Antibody Fv design against a Cerasibacillus DUF2624 domain-containing protein

Target, the DUF2624 domain-containing protein from Cerasibacillus (residues unprefixed): MSEFLMELIKRRIKLITTEEILSYSKQYGFSISRPEAVAIMNYLKTTPIEALQSKKSLISNLEKLTTVATAKKAEKLLNQLIKTYGLDYLFKD

Starting Fv (heavy chain H: and light chain L:, each numbered sequentially): VH: EVQLVQSGPELKKPGASVKVSCKASGYNITFEPMNWVRQAPGQGLEWMGWIFAWVGFSTYADDFKGRFVFSLDTSVSTAYLQISSLKAEDTAVYYCERKLGGSNWGQGTLVTVSS VL: DIQVTQSPSSLSASVGDRVTITCITSTDINSNINWYQQKPGKVPKLLISGTSDLQPGVPSRFSGSGSGTDFTLTISSLQPEDVATYYCLQAYRERFTFGQGTKVEIK

Here is the predicted structure of the unmutated complex.
Amino acid sequence: MSEFLMELIKRRIKLITTEEILSYSKQYGFSISRPEAVAIMNYLKTTPIEALQSKKSLISNLEKLTTVATAKKAEKLLNQLIKTYGLDYLFKD
Amino acid sequence: EVQLVQSGPELKKPGASVKVSCKASGYNITFEPMNWVRQAPGQGLEWMGWIFAWVGFSTYADDFKGRFVFSLDTSVSTAYLQISSLKAEDTAVYYCERKLGGSNWGQGTLVTVSS
Amino acid sequence: DIQVTQSPSSLSASVGDRVTITCITSTDINSNINWYQQKPGKVPKLLISGTSDLQPGVPSRFSGSGSGTDFTLTISSLQPEDVATYYCLQAYRERFTFGQGTKVEIK
Repeated sequence: MSEFLMELIKRRIKLITTEEILSYSKQYGFSISRPEAVAIMNYLKTTPIEALQSKKSLISNLEKLTTVATAKKAEKLLNQLIKTYGLDYLFKD
Repeated sequence: EVQLVQSGPELKKPGASVKVSCKASGYNITFEPMNWVRQAPGQGLEWMGWIFAWVGFSTYADDFKGRFVFSLDTSVSTAYLQISSLKAEDTAVYYCERKLGGSNWGQGTLVTVSS
Repeated sequence: DIQVTQSPSSLSASVGDRVTITCITSTDINSNINWYQQKPGKVPKLLISGTSDLQPGVPSRFSGSGSGTDFTLTISSLQPEDVATYYCLQAYRERFTFGQGTKVEIK
């Protein structure tokens, strides 16, 4: 059951678009530019899934692609999502 | 401001179908699971399951596999619960819930199934 | 599905009393338990997420604790407006389970 959901998430991440990232940014109150959204999309599409299962790596790379402030806000949101839906099993750390 | 507004009460006969709607505003329903919860009169809360449009995944609690179907129409920001082959025991209030951001509930939809 | 046993089914206490409600799960849920309050005729309201995280606007007399399979909601000093039914929800992985509820009344 949880392996099936994980597989669906893996496949969906590789199909993410710039417009989805910008829409997600607007919904959760991030100030992400279009160039930053393109960079995030490319990072998600080109990074092996195993590396994407590291919260530290996700946040560190987001900081490099955007700002410290954006990365900190994203870390808070990610932790809220994980706690709200019991998704810690999807991450190695 | 997040709001979930559900369709009005339904009175149905056994064997019929019903479709409860839950219109969301203040966020994009594609990016978060939408949860469904049932409460029969005088009874406790029952978790029915959730639908997550972004990944194309729905999960149902064991008691709700079969006659209960979740769907979404993201173009009108609306989630749906469809119940087929209605039974008297389906009489309940049905809630939609967004859990992120401190939990937002629809006002509930009473479905009454009576001959 | 993970079983959740909530106790007591009902309780009656005086204003100012300390009230304790317990949920026990059939397996370790990695502290993914939430607590809801439902006042008569109202929709449920989330009080506590993740065992102990108090939601904004919830009075500080509410607290949550526990680990493993044993979890507790505490009302340190019961108030008249706390008359409600309380539910725990195990929210681990993709399948959630409510406890059967605890009806809290004032003597």

Every structure and binding outcome here comes from prediction, not measurement.

1. Changing H:tryptophan 54 to tyrosine and L:phenylalanine 96 to tryptophan is predicted to hurt binding, so the starting Fv remains the parent, the best design so far. H:Tyr54 keeps the backbone hydrogen bond to Arg12 but trades packing on Ile13 for contact with Tyr24 and a hydrogen bond to Glu20. L:Trp96 lies against Tyr85, as phenylalanine does. Either the lost hydrophobic contact or the larger ring at L:96 could be responsible.

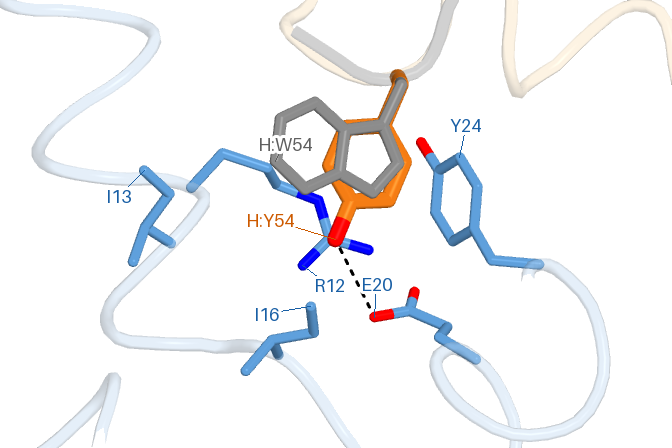
H:tryptophan 54 to tyrosine, with the old side chain gray, the new one orange, and target residues Arg12, Ile13, Glu20 and Tyr24 blue. These views use one predicted model apiece and draw its polar contacts as dashes; the text counts only contacts that most of the models share.

2. The variant with H:proline 33 to leucine, H:lysine 99 to tryptophan and L:alanine 91 to threonine is predicted to engage the target far less strongly than the parent. Both heavy-chain positions still touch Tyr85, and L:Thr91 adds a hydrogen bond to the Thr84 backbone, but L:Glu94 loses Met1 and its bond to the Ser2 backbone. Enlarging three side chains around Tyr85 may crowd the site.

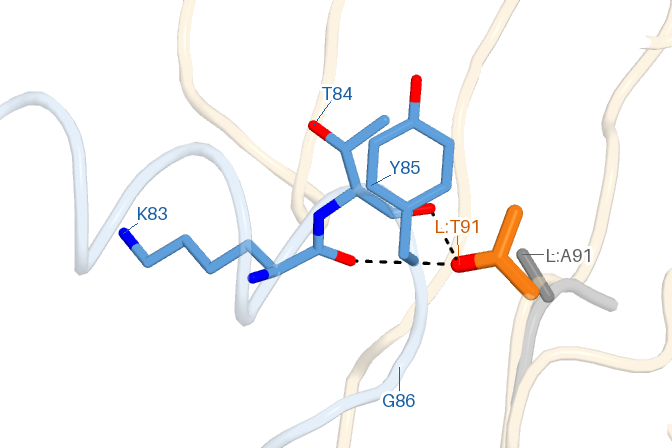
L:alanine 91 to threonine, beside Thr84, Tyr85 and Gly86.

3. Modeling suggests that, with H:tyrosine 27 to leucine, H:glutamate 32 to glutamine and L:tyrosine 92 to phenylalanine, the binder loses affinity. H:Leu27 only grazes Gln27, where the ring rests in the parent. H:Gln32 keeps the hydrogen bond to Tyr28 but gives up the packing there and the bond to Gln27. L:92 contributes little contact in either form, so a looser hold on Gln27 is a plausible cause.

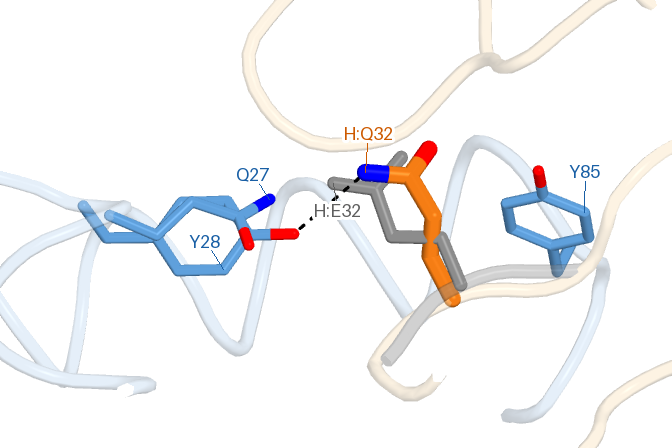
H:glutamate 32 to glutamine, beside Gln27, Tyr28 and Tyr85.

4. Given H:phenylalanine 31 to leucine and H:glutamate 32 to asparagine, the binder is expected to bind worse. H:Leu31 still covers Ser23 and Tyr24 and adds a backbone hydrogen bond to Tyr24. The shorter, uncharged H:Asn32 keeps the bonds to Gln27 and Tyr28 but no longer packs against Tyr28, and L:Glu94 loses its bond to Tyr89. Preserving the local hydrogen bonds seems not to be enough.

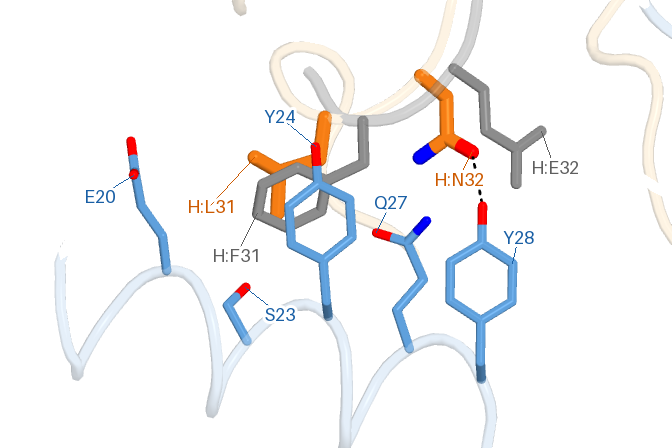
H:phenylalanine 31 to leucine and H:glutamate 32 to asparagine, beside Ser23, Tyr24, Gln27 and Tyr28.

5. Against the parent, changing H:tyrosine 27 to phenylalanine and H:phenylalanine 31 to leucine keeps predicted affinity near baseline, and the parent stays. H:Phe27 still rests on Gln27, so the hydroxyl looks dispensable. H:Leu31 retains Ser23 and Tyr24 and reaches Gln27. Its tolerance here points to H:Asn32 as the liability in trial 4, though lost packing between H:32 and Tyr28 cannot be the whole reason, since it disappears here too.

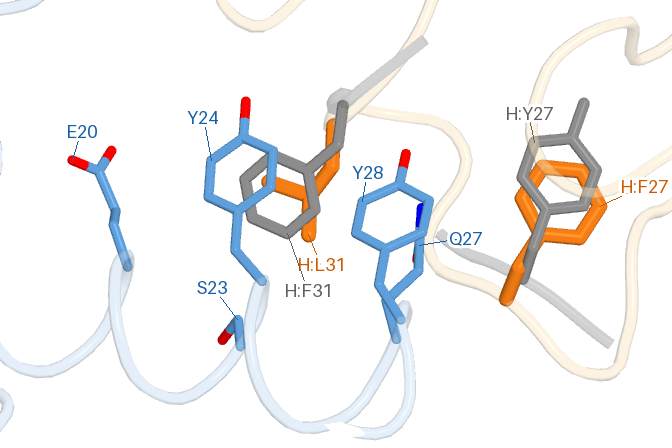
H:phenylalanine 31 to leucine and H:tyrosine 27 to phenylalanine, beside Ser23, Tyr24 and Gln27.

6. Changing H:glutamate 32 to glycine, L:serine 49 to lysine and L:aspartate 53 to serine is predicted to hurt binding. The Fv docks differently, and none of the new residues holds a stable contact. The hydrogen bonds from H:32 to Gln27 and Tyr28 vanish, as does the salt bridge from L:Asp53 to Lys83. A lysine at framework position L:49 may also repel Lys83.

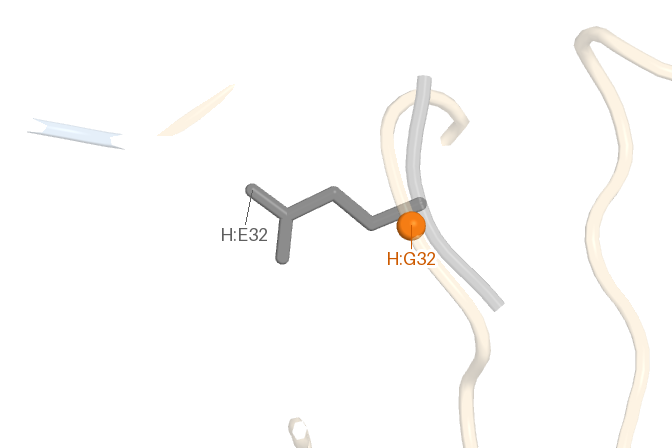
H:glutamate 32 to glycine, with the parent laid onto the variant's pose.

7. The variant with L:arginine 93 to phenylalanine and L:phenylalanine 96 to tryptophan, both in CDR-L3, is predicted to engage the target less strongly. L:Phe93 keeps the packing against Tyr89 but loses the backbone hydrogen bond to Gly86, while neighboring L:Glu94 loses its bond to Tyr89. L:Trp96 stays on Tyr85. The bulky rings may shift a loop that depends on precise backbone placement.

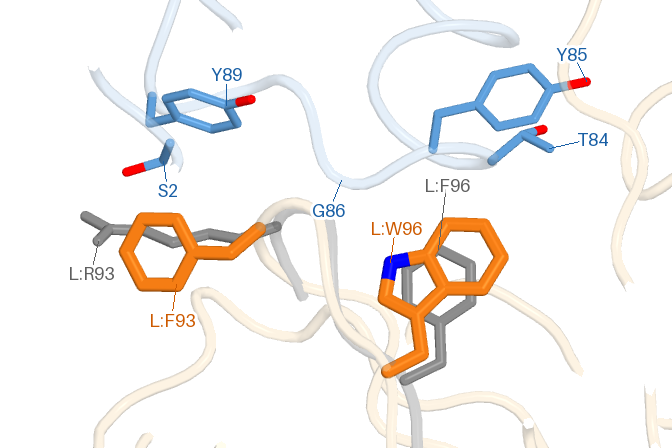
L:arginine 93 to phenylalanine and L:phenylalanine 96 to tryptophan, beside Tyr85, Gly86 and Tyr89.

8. Modeling suggests that, with H:phenylalanine 31 to proline and H:glycine 101 to valine, the binder gains affinity, and this variant becomes the parent. In CDR-H1, H:Pro31 keeps Tyr24 and exchanges Ser23 for Tyr28. In CDR-H3, H:Val101 also meets Tyr28, where glycine has no lasting contact. H:Asn35 gains a hydrogen bond to Tyr85 and H:Val55 reaches Leu8, while H:Glu32 loses its bond to Gln27. Enclosing the Tyr28 ring with compact nonpolar side chains probably helps, though neither substitution is tested alone.

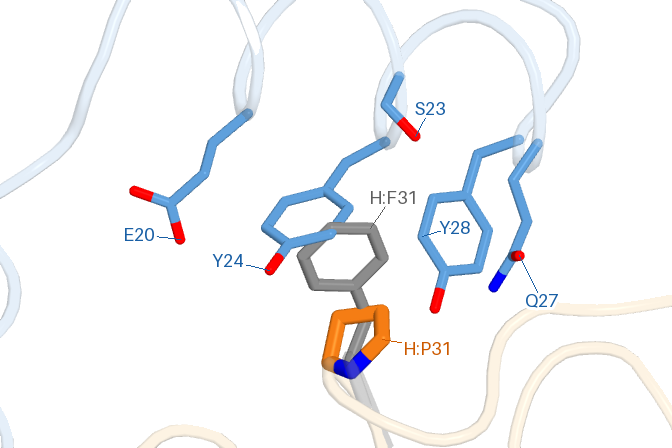
H:phenylalanine 31 to proline, beside Ser23, Tyr24 and Tyr28.

9. Given H:proline 31 to tyrosine, H:lysine 99 to leucine and H:valine 101 to isoleucine, the binder is expected to bind worse. H:Tyr31 leaves Tyr28 for Ser23, and H:Leu99 replaces packing against Tyr85 with a backbone hydrogen bond. H:Ile101 keeps Tyr28 and adds Leu77, which apparently does not make up for the reduced cover of those two target rings.

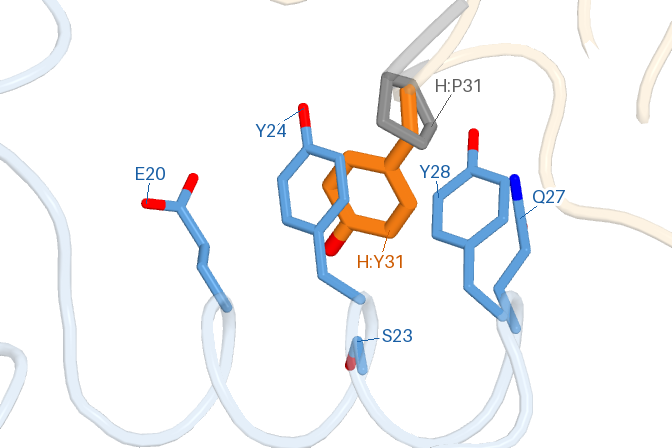
H:proline 31 to tyrosine, beside Ser23, Tyr24 and Tyr28.

10. Against the parent, changing H:proline 31 to phenylalanine, H:phenylalanine 57 to tyrosine and H:valine 101 to glycine lowers predicted affinity. H:31 and H:101 both let go of Tyr28, and the bond from H:Asn35 to Tyr85 disappears. H:Tyr57 covers Phe4, Leu5 and Leu8 just as phenylalanine does, so undoing trial 8 is the likelier cause.

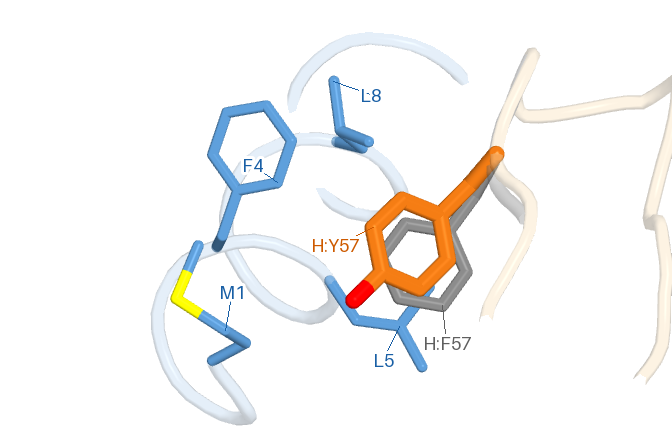
H:phenylalanine 57 to tyrosine, beside Phe4, Leu5 and Leu8.

11. Changing H:phenylalanine 57 to tyrosine and L:arginine 93 to lysine is predicted to be roughly neutral for binding, and neither substitution is kept. H:Tyr57 holds the same hydrophobic patch and also touches Met1. L:Lys93 preserves the backbone bond to Gly86 and the packing against Tyr89, presumably because lysine, like arginine, can lay a long chain along an aromatic ring.

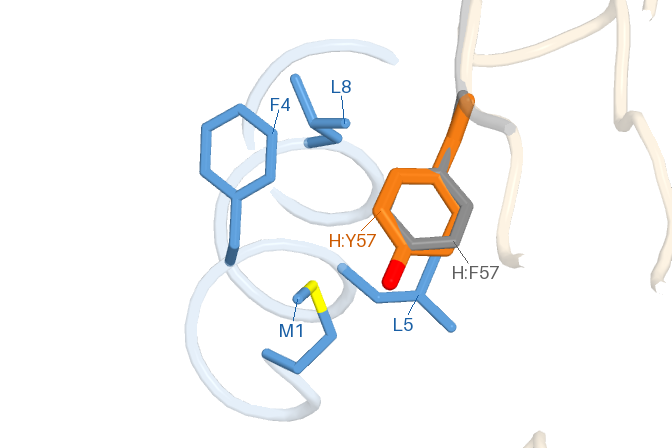
H:phenylalanine 57 to tyrosine, beside Met1, Phe4, Leu5 and Leu8.

12. The variant with H:glutamate 32 to tryptophan, L:arginine 93 to serine and L:phenylalanine 96 to valine is predicted to engage the target far less strongly. No reliable docking emerges, so its contacts are unknown. In the parent, these side chains meet Tyr28, Tyr89 and Tyr85 respectively. Tryptophan may not fit beside Tyr28, and serine and valine may be too short to reach their partners.

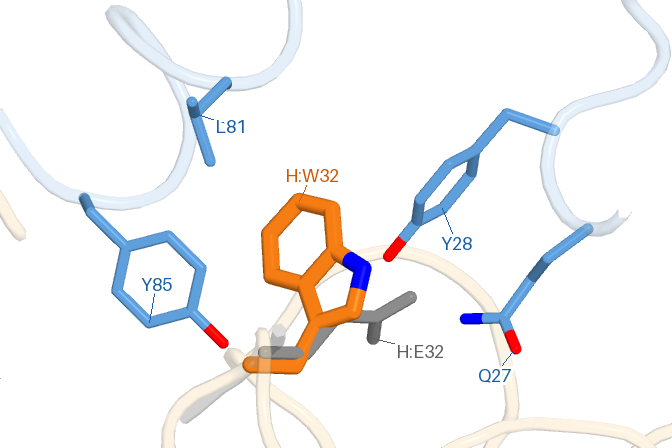
H:glutamate 32 to tryptophan, laid onto the parent's pose beside Gln27, Tyr28, Leu81 and Tyr85.

13. Modeling suggests that, with H:proline 31 to phenylalanine, H:valine 101 to glycine and L:arginine 93 to glycine, the binder loses a great deal of affinity. The heavy-chain reversions again remove packing on Tyr28, and H:Tyr27 leaves Gln27. L:Gly93 keeps the backbone bond to Gly86 but has no side chain for Tyr89. The drop exceeds that of trial 10, which shares both reversions, suggesting that the L:93 side chain matters in its own right.

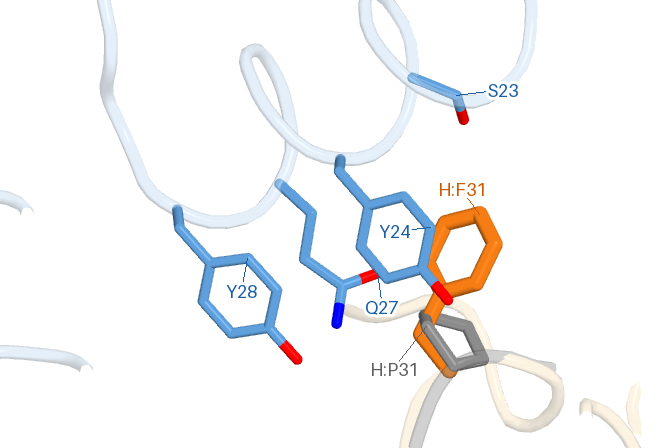
H:proline 31 to phenylalanine, beside Ser23, Tyr24 and Tyr28.

14. Given H:leucine 100 to glycine, L:alanine 91 to isoleucine and L:glutamate 94 to glycine, the binder is expected to bind better, and this variant becomes the parent. H:Gly100 gives up leucine's packing on Tyr28, Leu77, Gln80 and Leu81. L:Ile91 trades a backbone bond to Gly86 for packing against Tyr85, and L:Gly94 trades Ser2 and Tyr89 for a backbone-to-backbone bond with Tyr85. L:Asn32 now packs against Lys83 and bonds to its backbone, while L:Asn30 loses Asp88 and H:Pro31 loses Tyr28. The glycines may let the light chain settle more closely around Tyr85, but the credit belongs to the set.

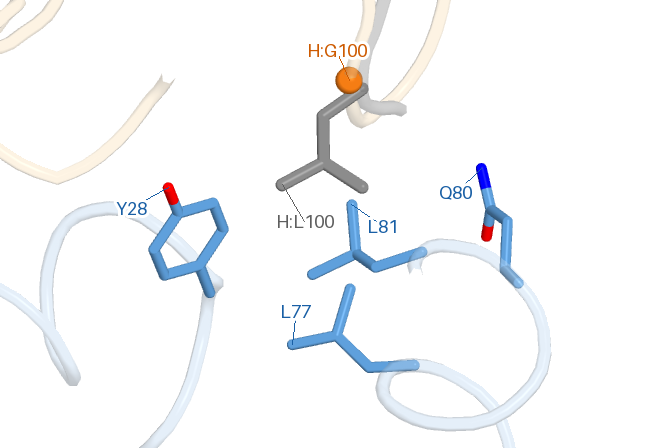
H:leucine 100 to glycine, beside Tyr28, Leu77, Gln80 and Leu81.

15. Against the parent, changing L:isoleucine 91 to tryptophan and L:phenylalanine 96 to tryptophan sharply lowers predicted affinity, and the parent stays. L:Trp91 leaves Tyr85 for Lys83, Thr84 and Gly86, taking over the bond to the Lys83 backbone from L:Asn32. L:Trp96 still touches Tyr85, but H:Lys99 no longer does. Two indole rings are probably more than the space around Tyr85 can accept.

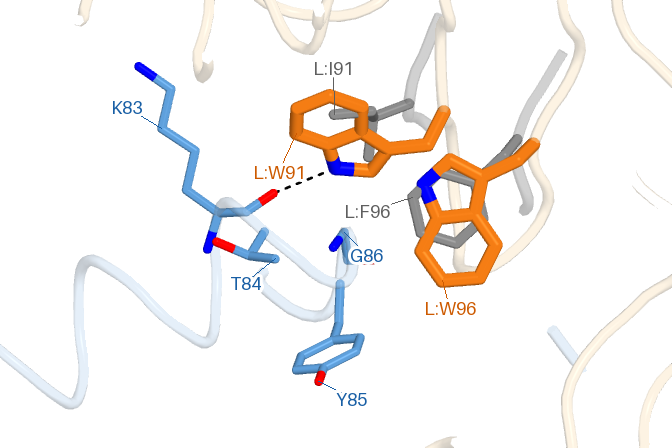
L:isoleucine 91 to tryptophan and L:phenylalanine 96 to tryptophan, beside Lys83, Thr84, Tyr85 and Gly86.

The best design is that of trial 14, carrying H:Pro31 and H:Val101 from trial 8 along with H:Gly100, L:Ile91 and L:Gly94. It is predicted to bind far better than the starting Fv, through a confidently modeled interface.

Final Fv: VH: EVQLVQSGPELKKPGASVKVSCKASGYNITPEPMNWVRQAPGQGLEWMGWIFAWVGFSTYADDFKGRFVFSLDTSVSTAYLQISSLKAEDTAVYYCERKGVGSNWGQGTLVTVSS VL: DIQVTQSPSSLSASVGDRVTITCITSTDINSNINWYQQKPGKVPKLLISGTSDLQPGVPSRFSGSGSGTDFTLTISSLQPEDVATYYCLQIYRGRFTFGQGTKVEIK

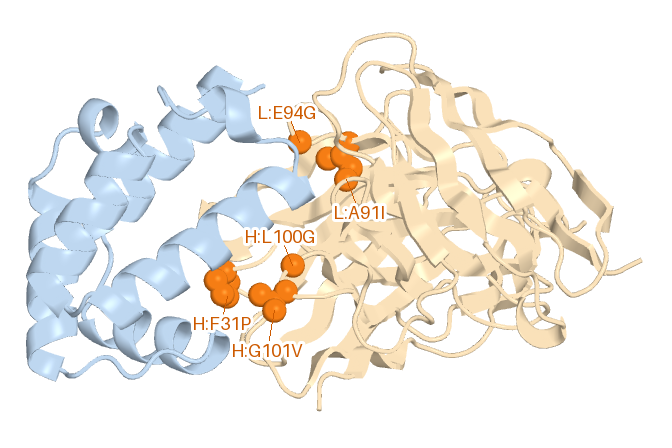
The final complex, with the target pale blue, the binder pale orange and side chains that differ from the start as orange spheres.

The predictions favor a binder that surrounds Tyr85 without crowding it. H:Pro33, H:Lys99, L:Ile91 and L:Phe96 supply the packing, while H:Asn35 and the L:Gly94 backbone supply hydrogen bonds. Nearby, L:Asn32 holds Lys83, and L:93 does best as arginine or lysine, lying on Tyr89 with its backbone bonded to Gly86.

At Tyr24 and Tyr28, they favor the compact nonpolar pair H:Pro31 and H:Val101, with H:Glu32 bonded to Tyr28 and an aromatic ring at H:27 against Gln27. In CDR-H2, H:Trp54, H:Val55 and a phenylalanine or tyrosine at H:57 cover the largely hydrophobic helical face from Phe4 to Ile13.

They disfavor tryptophan around Tyr85, replacing H:Glu32 and cutting L:93 down to a small residue, although each of these is seen only alongside other substitutions. Added contacts do not guarantee better predicted binding, and the side chains at H:100 and L:94 can be given up when the fit around Tyr85 improves.